# Minibinder variants against an Amycolatopsis anti-sigma factor antagonist

The target was an anti-sigma factor antagonist from Amycolatopsis.

Target sequence: MTVTSGDGEHREVPFSVSVARPDGAEVVIAVAGEIDLTTSEDLKETFEEALEPVPGKLVVDLEGVEFCDSTGLATLVGINDRCNTQGVALRFLPSPTIRRLASKTGLSTLLPLA

Starting binder sequence: SEAALRRALREVTGEIFRGVADYLRRSAAAPSGSLPPEQDAAYGRRMRQLIARYHEIMAELARALQ

In silico complex, binder last:
């Protein structure tokens, strides 16, 4: 199932989120496009589903993310909080945009960026 | 207690969110796209303090959960 904007007027990379379970203990969530107020809910829902059952390791692949605002960053911090309290080994694979924002905002010392 | 630590974690995380959101909003509104150096440094100091507090709470919580 593909989640895309239906307006078709002005096109950036469409937001997408997908889940892979390469083995029984690892989950990979791959995100592309923009993380903002309207797309953060989809990411949160996918993350919640990925934790049923709770994995030993979670990789959030953000290499396809071209834009992230403050709502998007808050969502990533929330994912980090949840994984820490549940004992999930978390890693983010940042895009250049995410790496720059994390460095600029100081979140690279909190978020487990690969 | 565990409940107190979880409340403290939510509180410090909320302060981090608000700080990041405010920082990004003010940076985007600035003519140069960035804050004046003194304001940028103040943000950095506050953020480092908040992240240090976050790690302290997480360490205490980990011990409480065994």
């Amino acid at each position: 199932m593909t989640v895309t904007s239906g307006d078709g007027e002005h096109r950036e990379v469409p937001f997408s989120v997908s889940v892979a379970r390469p083995d029984g203990a690892e989950v990979v969530i791959a995100v592309a496009g923009e993380i903002d107020l309207t797309t953060s809910e989809d990411l949160k829902e996918t993350f919640e589903e990925a934790l049923e059952p709770v994995p030993g390791k979670l990789v959030v692949d953000l290499e396809g993310v071209e834009f992230c605002d403050s709502t998007g960053l808050a969502t990533l911090v929330g994912i980090n909080d949840r994984c820490n309290t549940q004992g999930v080994a978390l890693r983010f694979l940042p895009s250049p945009t995410i790496r720059r924002l994390a460095s600029k905002t100081g979140l690279s010392t909190l978020l487990p960026l690969a | 207690s565990e409940a107190a630590l979880r409340r403290a974690l939510r509180e410090v995380t909320g302060e981090i969110f608000r700080g990041v959101a405010d920082y990004l909003r003010r940076s985007a509104a600035a003519p140069s796209g960035s804050l004046p150096p003194e304001q940028d440094a103040a943000y950095g100091r506050r953020m480092r303090q908040l992240i240090a507090r976050y790690h302290e709470i997480m360490a205490e919580l980990a011990r409480a959960l065994q």

Every structure and binding outcome described here was computed rather than measured.

## Step 1: M58R

Under M58R, predicted binding was worse, and the starting binder remained the working design. Met58, on the binder's second helix, had rested against target Asn84 and Thr85. Arginine gave up that packing for a salt bridge to target Asp81, which apparently did not repay the loss.

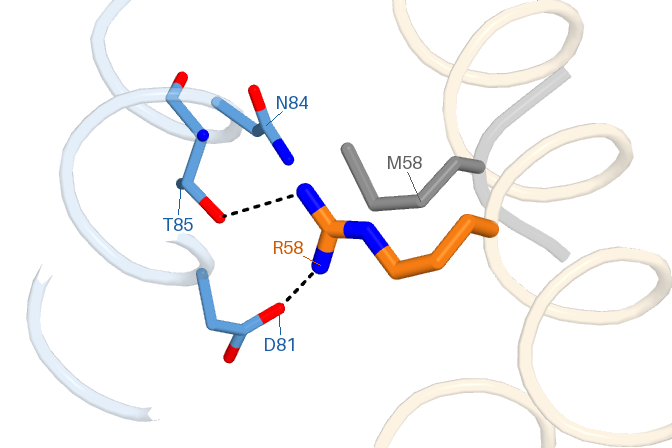
M58R near target Asp81, Asn84 and Thr85, with the old side chain gray, the new one orange and target residues blue. Throughout, dashed lines are the polar contacts of just the one model drawn; a bond that most other predictions lack is treated as absent in the text.

## Step 2: I16M, L24K, Y54Q, L65A

As far as predicted binding went, I16M, L24K, Y54Q and L65A together were highly detrimental, and the variant could not be placed reliably on the target. Binder Leu24 had lain against target Leu101 and Thr105, while binder Tyr54 had hydrogen-bonded to target Asn80 and Asp81 and covered Leu110. Those two edits were likelier causes than the ones at the lightly engaged binder Ile16 and Leu65, though none was tested alone.

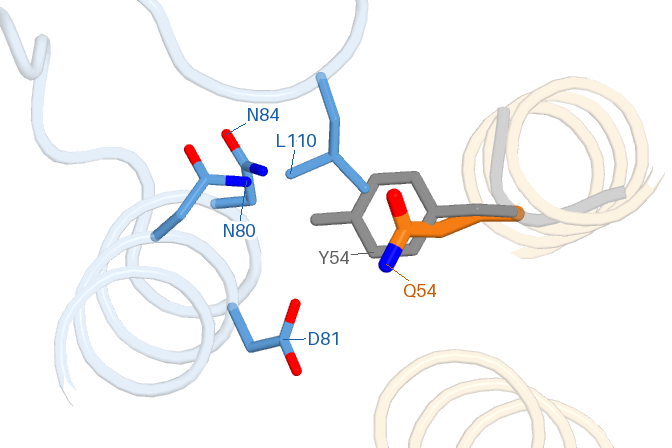
Y54Q laid onto the earlier pose, with target Asn80, Asp81 and Leu110.

## Step 3: T13K, A21Q, I51Y, Y54D

The binder carrying T13K, A21Q, I51Y and Y54D fell far short of the working design in predicted binding, with no dependable bound structure. Binder Thr13 and Ala21 had only grazed the target, whereas Ile51 and Tyr54 had both met target Leu110. A bulky ring at 51 may have crowded that leucine, and aspartate at 54 may have repelled target Asp81, but the effects could not be separated.

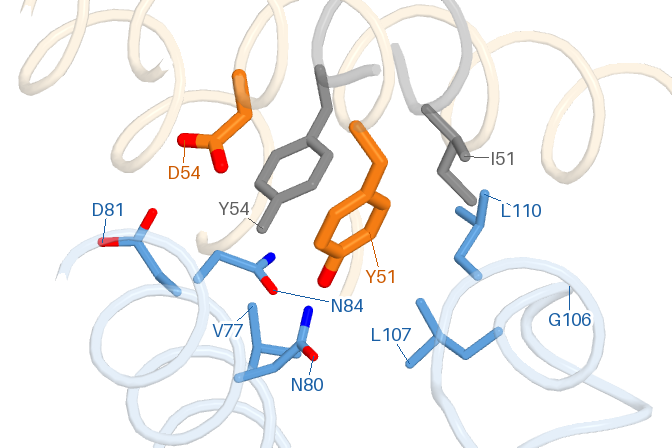
I51Y and Y54D with target Asn80, Asp81, Leu107 and Leu110.

## Step 4: F17W

For F17W, the computed binding outlook was strongly negative. Phe17, on the binder's first helix, had sat on Ala74 and Val77, a nonpolar patch of a target helix. With tryptophan, no convincing complex emerged. Both side chains are hydrophobic, so the larger double ring probably did not fit.

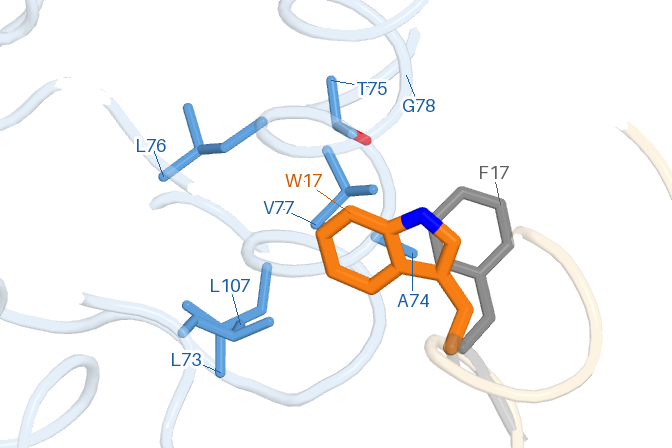
F17W laid onto the earlier pose, with target Leu73, Ala74 and Val77.

## Step 5: M47L

Under M47L, modelled binding was worse. Met47, on the binder's second helix, had just brushed target Thr105. Leucine pressed against target Leu101 and Thr105, but the binder shifted. Although it gained some contacts, its Val20 left target Thr105 and Leu107, and its Tyr23 left target Lys104. The branched side chain may have improved local packing at the expense of the overall fit.

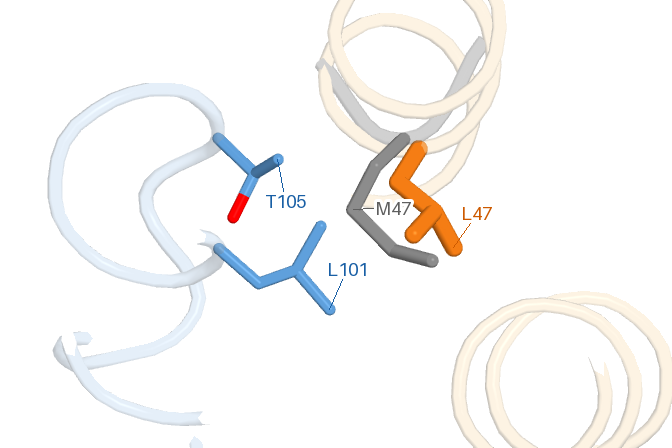
M47L with target Leu101 and Thr105, the old binder laid onto the new pose.

## Step 6: T13K, A42E, Y43F, I51A

For expected binding, the combination of T13K, A42E, Y43F and I51A was very harmful and left the binder's placement uncertain. Binder Thr13 and Ala42 had made little or no contact. Y43F, however, removed the hydroxyl that bonded to the backbone of target Thr105, and I51A cut away most of a side chain that reached target Leu110. Either loss could have contributed.

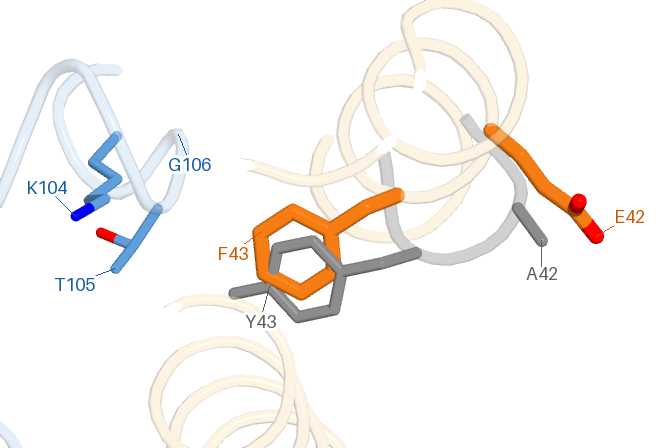
Y43F and A42E with target Lys104, Thr105 and Gly106.

## Step 7: V20R, Y23D, L24H, M47L

With V20R, Y23D, L24H and M47L, the binder was predicted to underperform the working design by a wide margin, and no reliable pose was found. Binder Val20, Tyr23 and Leu24 had together covered target Leu101, Lys104, Thr105 and Leu107. Charged or polar replacements would be costly to bury there, which probably added to the harm M47L had done alone.

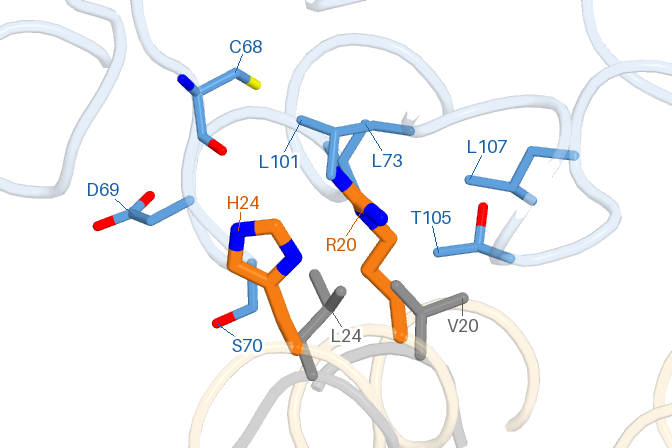
V20R and L24H laid onto the earlier pose, with target Leu101, Thr105 and Leu107.

## Step 8: A62V

The predicted binding outlook for A62V was strongly positive, and this variant became the working design. Ala62, late in the binder's second helix, had no lasting target contact, and valine only skimmed target Asn84. Elsewhere, binder Phe17 and Ile51 both gained contact with target Leu107, and binder His55 hydrogen-bonded to the backbone of target Thr109. Valine may have helped seat the binder, since its own contact hardly explained so large a gain.

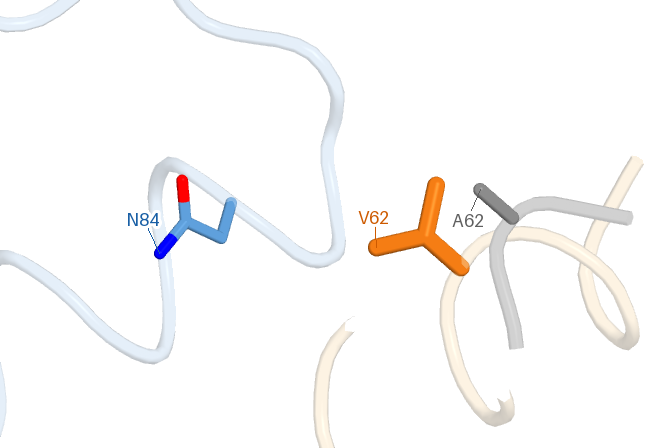
A62V with target Asn84.

## Step 9: Y43F

Under Y43F alone, computed binding was far worse, and the complex could no longer be modelled with confidence. Binder Tyr43 had both leaned on target Thr105 and hydrogen-bonded to its backbone. Phenylalanine kept the ring and lacked only the hydroxyl, suggesting that this bond anchored the second helix.

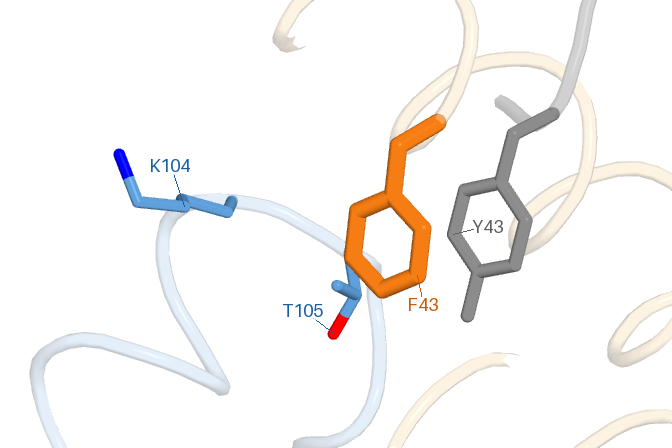
Y43F with target Lys104 and Thr105.

## Step 10: A59R

As far as predicted binding went, A59R was neutral, and it was not kept. Neither side chain at binder position 59 engaged the target steadily, so the new charge probably faced solvent. Binder Ile51 lost its contact with target Leu107 at no evident cost.

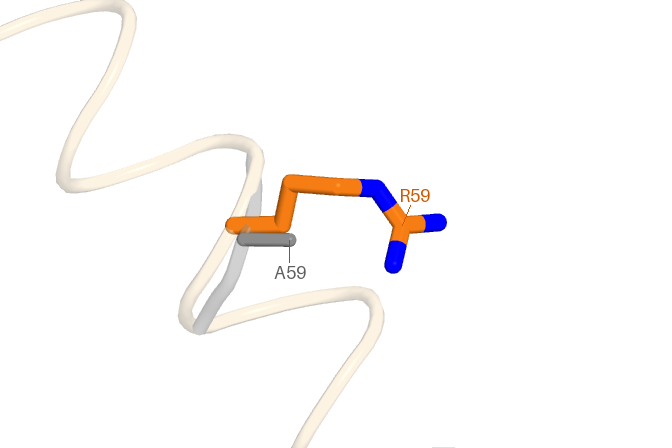
A59R, with no target residue close enough to draw.

## Step 11: M58K

The binder carrying M58K greatly underperformed the working design in modelled binding. Like arginine, lysine formed a salt bridge to target Asp81 while abandoning methionine's packing against target Asn84 and Thr85. Binder Tyr54 and His55 also lost their hydrogen bonds to target Asn80 and Thr109, respectively, and binder Leu61 parted from target Thr85. Both edits at 58 suggested that packing mattered more there than charge pairing.

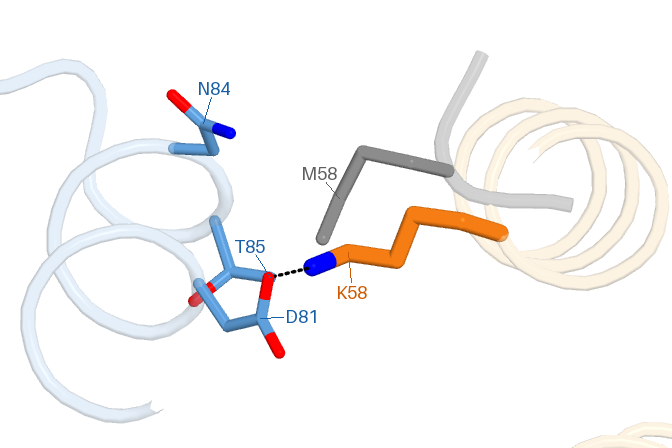
M58K with target Asp81, Asn84 and Thr85.

## Step 12: Y23W

For Y23W, the predicted binding outlook was sharply negative. Tryptophan lay against target Lys104 as tyrosine had, but the neighbouring binder Leu24 lost touch with that lysine. The larger ring may have crowded it, though this small change did not fully account for the drop.

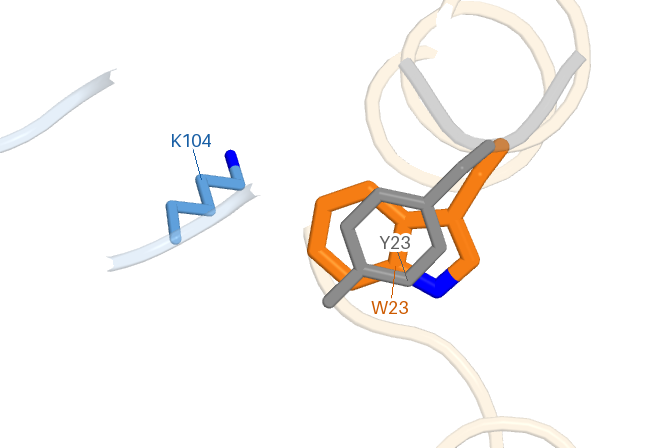
Y23W with target Lys104.

## Step 13: G44H

Under G44H, predicted binding was better, and the edit joined A62V in the working design. Binder Gly44 had made no steady contact, whereas histidine hydrogen-bonded to the backbone of target Lys104, next to the bond made by binder Tyr43. Replacing glycine may also have steadied the second helix. The gain came despite binder Tyr54 losing its bond to target Asn80.

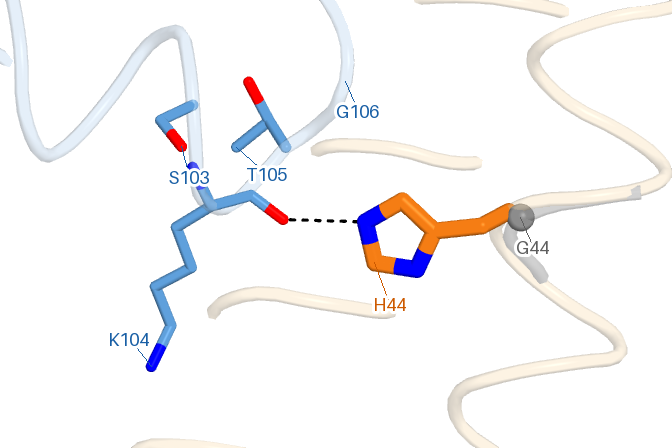
G44H with target Ser103, Lys104, Thr105 and Gly106.

## Step 14: T13W, V20N, A21N, L24Y

In terms of computed binding, T13W, V20N, A21N and L24Y were together severely detrimental, yielding no trustworthy pose. V20N put a polar amide where valine had met target Thr105 and Leu107. The other edits added bulk: at 13 near target Val77 and Asp81, at 21 near Ser70, and at 24 near Leu101. Polarity, crowding or both could have been responsible.

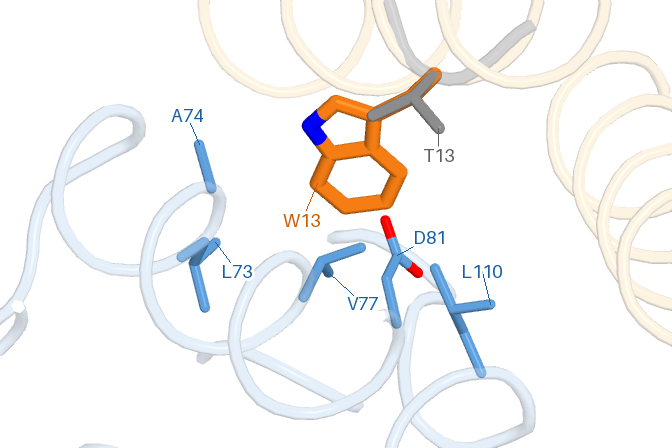
T13W laid onto the earlier pose, with target Val77, Asp81 and Leu110.

## Step 15: I57V

The binder carrying I57V roughly matched the working design in predicted binding, and the edit was not carried forward. Neither residue at this second-helix position held a target contact. Binder Tyr54 regained its hydrogen bond to target Asn80 without benefit, another sign that this bond counted for little.

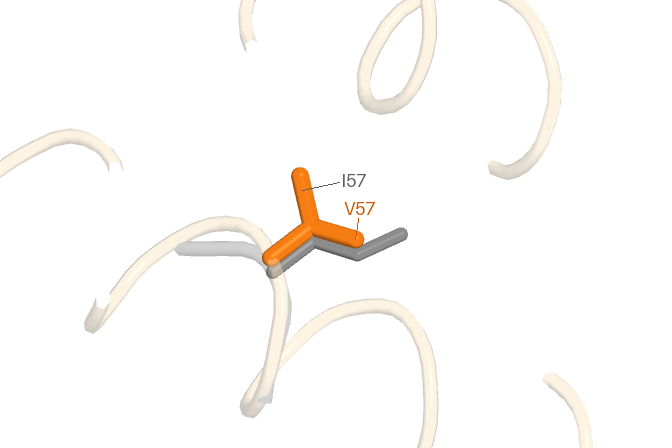
I57V, with no target residue near enough to draw.

## Step 16: F17M, H44Q, A52E, Y54W

For F17M, H44Q, A52E and Y54W together, the modelled binding outlook was positive, and all four entered the working design. On the binder, Met17 covered target Leu73, Ala74 and Val77 as phenylalanine had, and Gln44 kept the backbone bond to target Lys104. Binder Trp54 preserved both the hydrogen bond to target Asp81 and the packing against Asp81 and Leu110, while binder Glu52 stayed off the interface.

Elsewhere, binder Leu9 came to rest on target Asp81, and binder Thr13 hydrogen-bonded to it. Binder Leu24 exchanged target Leu101 for Ser70, and binder Leu61 left target Thr85. A closer fit around Asp81 may have helped, but no single edit could be credited.

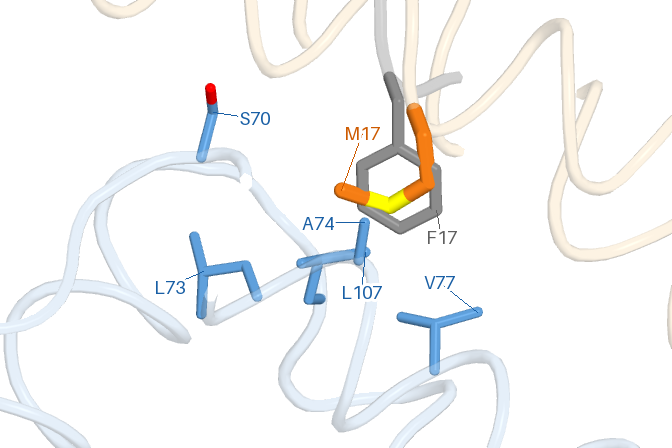
F17M with target Leu73, Ala74 and Val77.

## Step 17: L9Q, I16E, Y23F, L24F

Under L9Q, I16E, Y23F and L24F, expected binding was far worse, and no well-defined complex resulted. Y23F removed a hydroxyl that by now bonded to the backbone of target Lys104, and I16E placed a charge near target Leu107 and Leu110. L9Q replaced a leucine lying on target Asp81, and L24F added bulk by target Ser70 and Thr105. Any of these could have hurt.

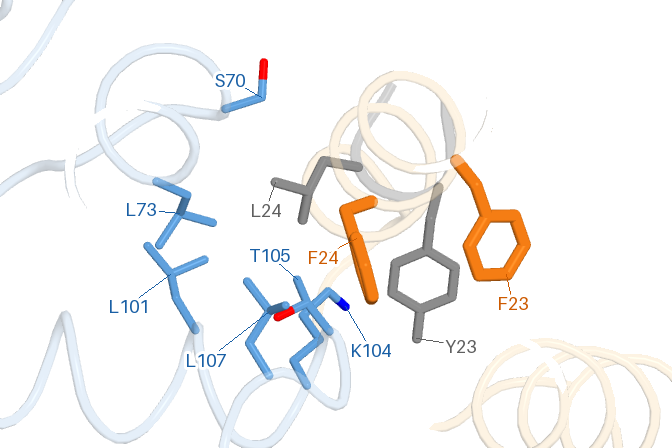
L24F and Y23F laid onto the earlier pose, with target Ser70, Lys104 and Thr105.

## Final design: F17M, G44Q, A52E, Y54W, A62V

The variant from step 16 ranked highest, with a confidently modelled interface and far better predicted binding than the start.

Final binder sequence: SEAALRRALREVTGEIMRGVADYLRRSAAAPSGSLPPEQDAAYQRRMRQLIERWHEIMAELVRALQ

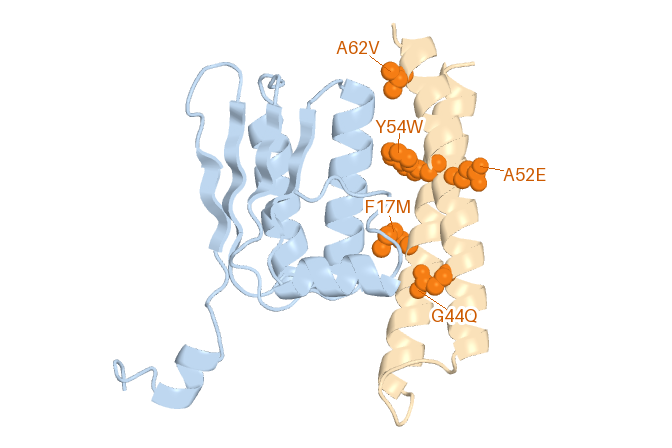
The final complex, with the target pale blue, the binder pale orange and side chains that differ from the start as orange spheres.

On the binder's first helix, the predictions favored a largely nonpolar face: methionine or phenylalanine at 17 over target Leu73, Ala74 and Val77, with Val20, Tyr23 and Leu24 around target Lys104, Thr105 and Leu107.

On the second helix, they favored hydrogen bonds to the target backbone, from Tyr43 to Thr105, from glutamine or histidine at 44 to Lys104, and from His55 to Thr109. They also favored binder Ile51 against target Leu107 and Leu110, an aromatic hydrogen-bond donor at 54 facing target Asp81, binder Met58 over target Asn84 and Thr85, and valine rather than alanine at 62.

The predictions argued against tryptophan at binder positions 17 and 23, leucine at 47, positive charge at 58 and loss of the Tyr43 hydroxyl. Charged or polar replacements at 20, 23 and 24 also looked unfavorable, although that evidence came only from combined edits.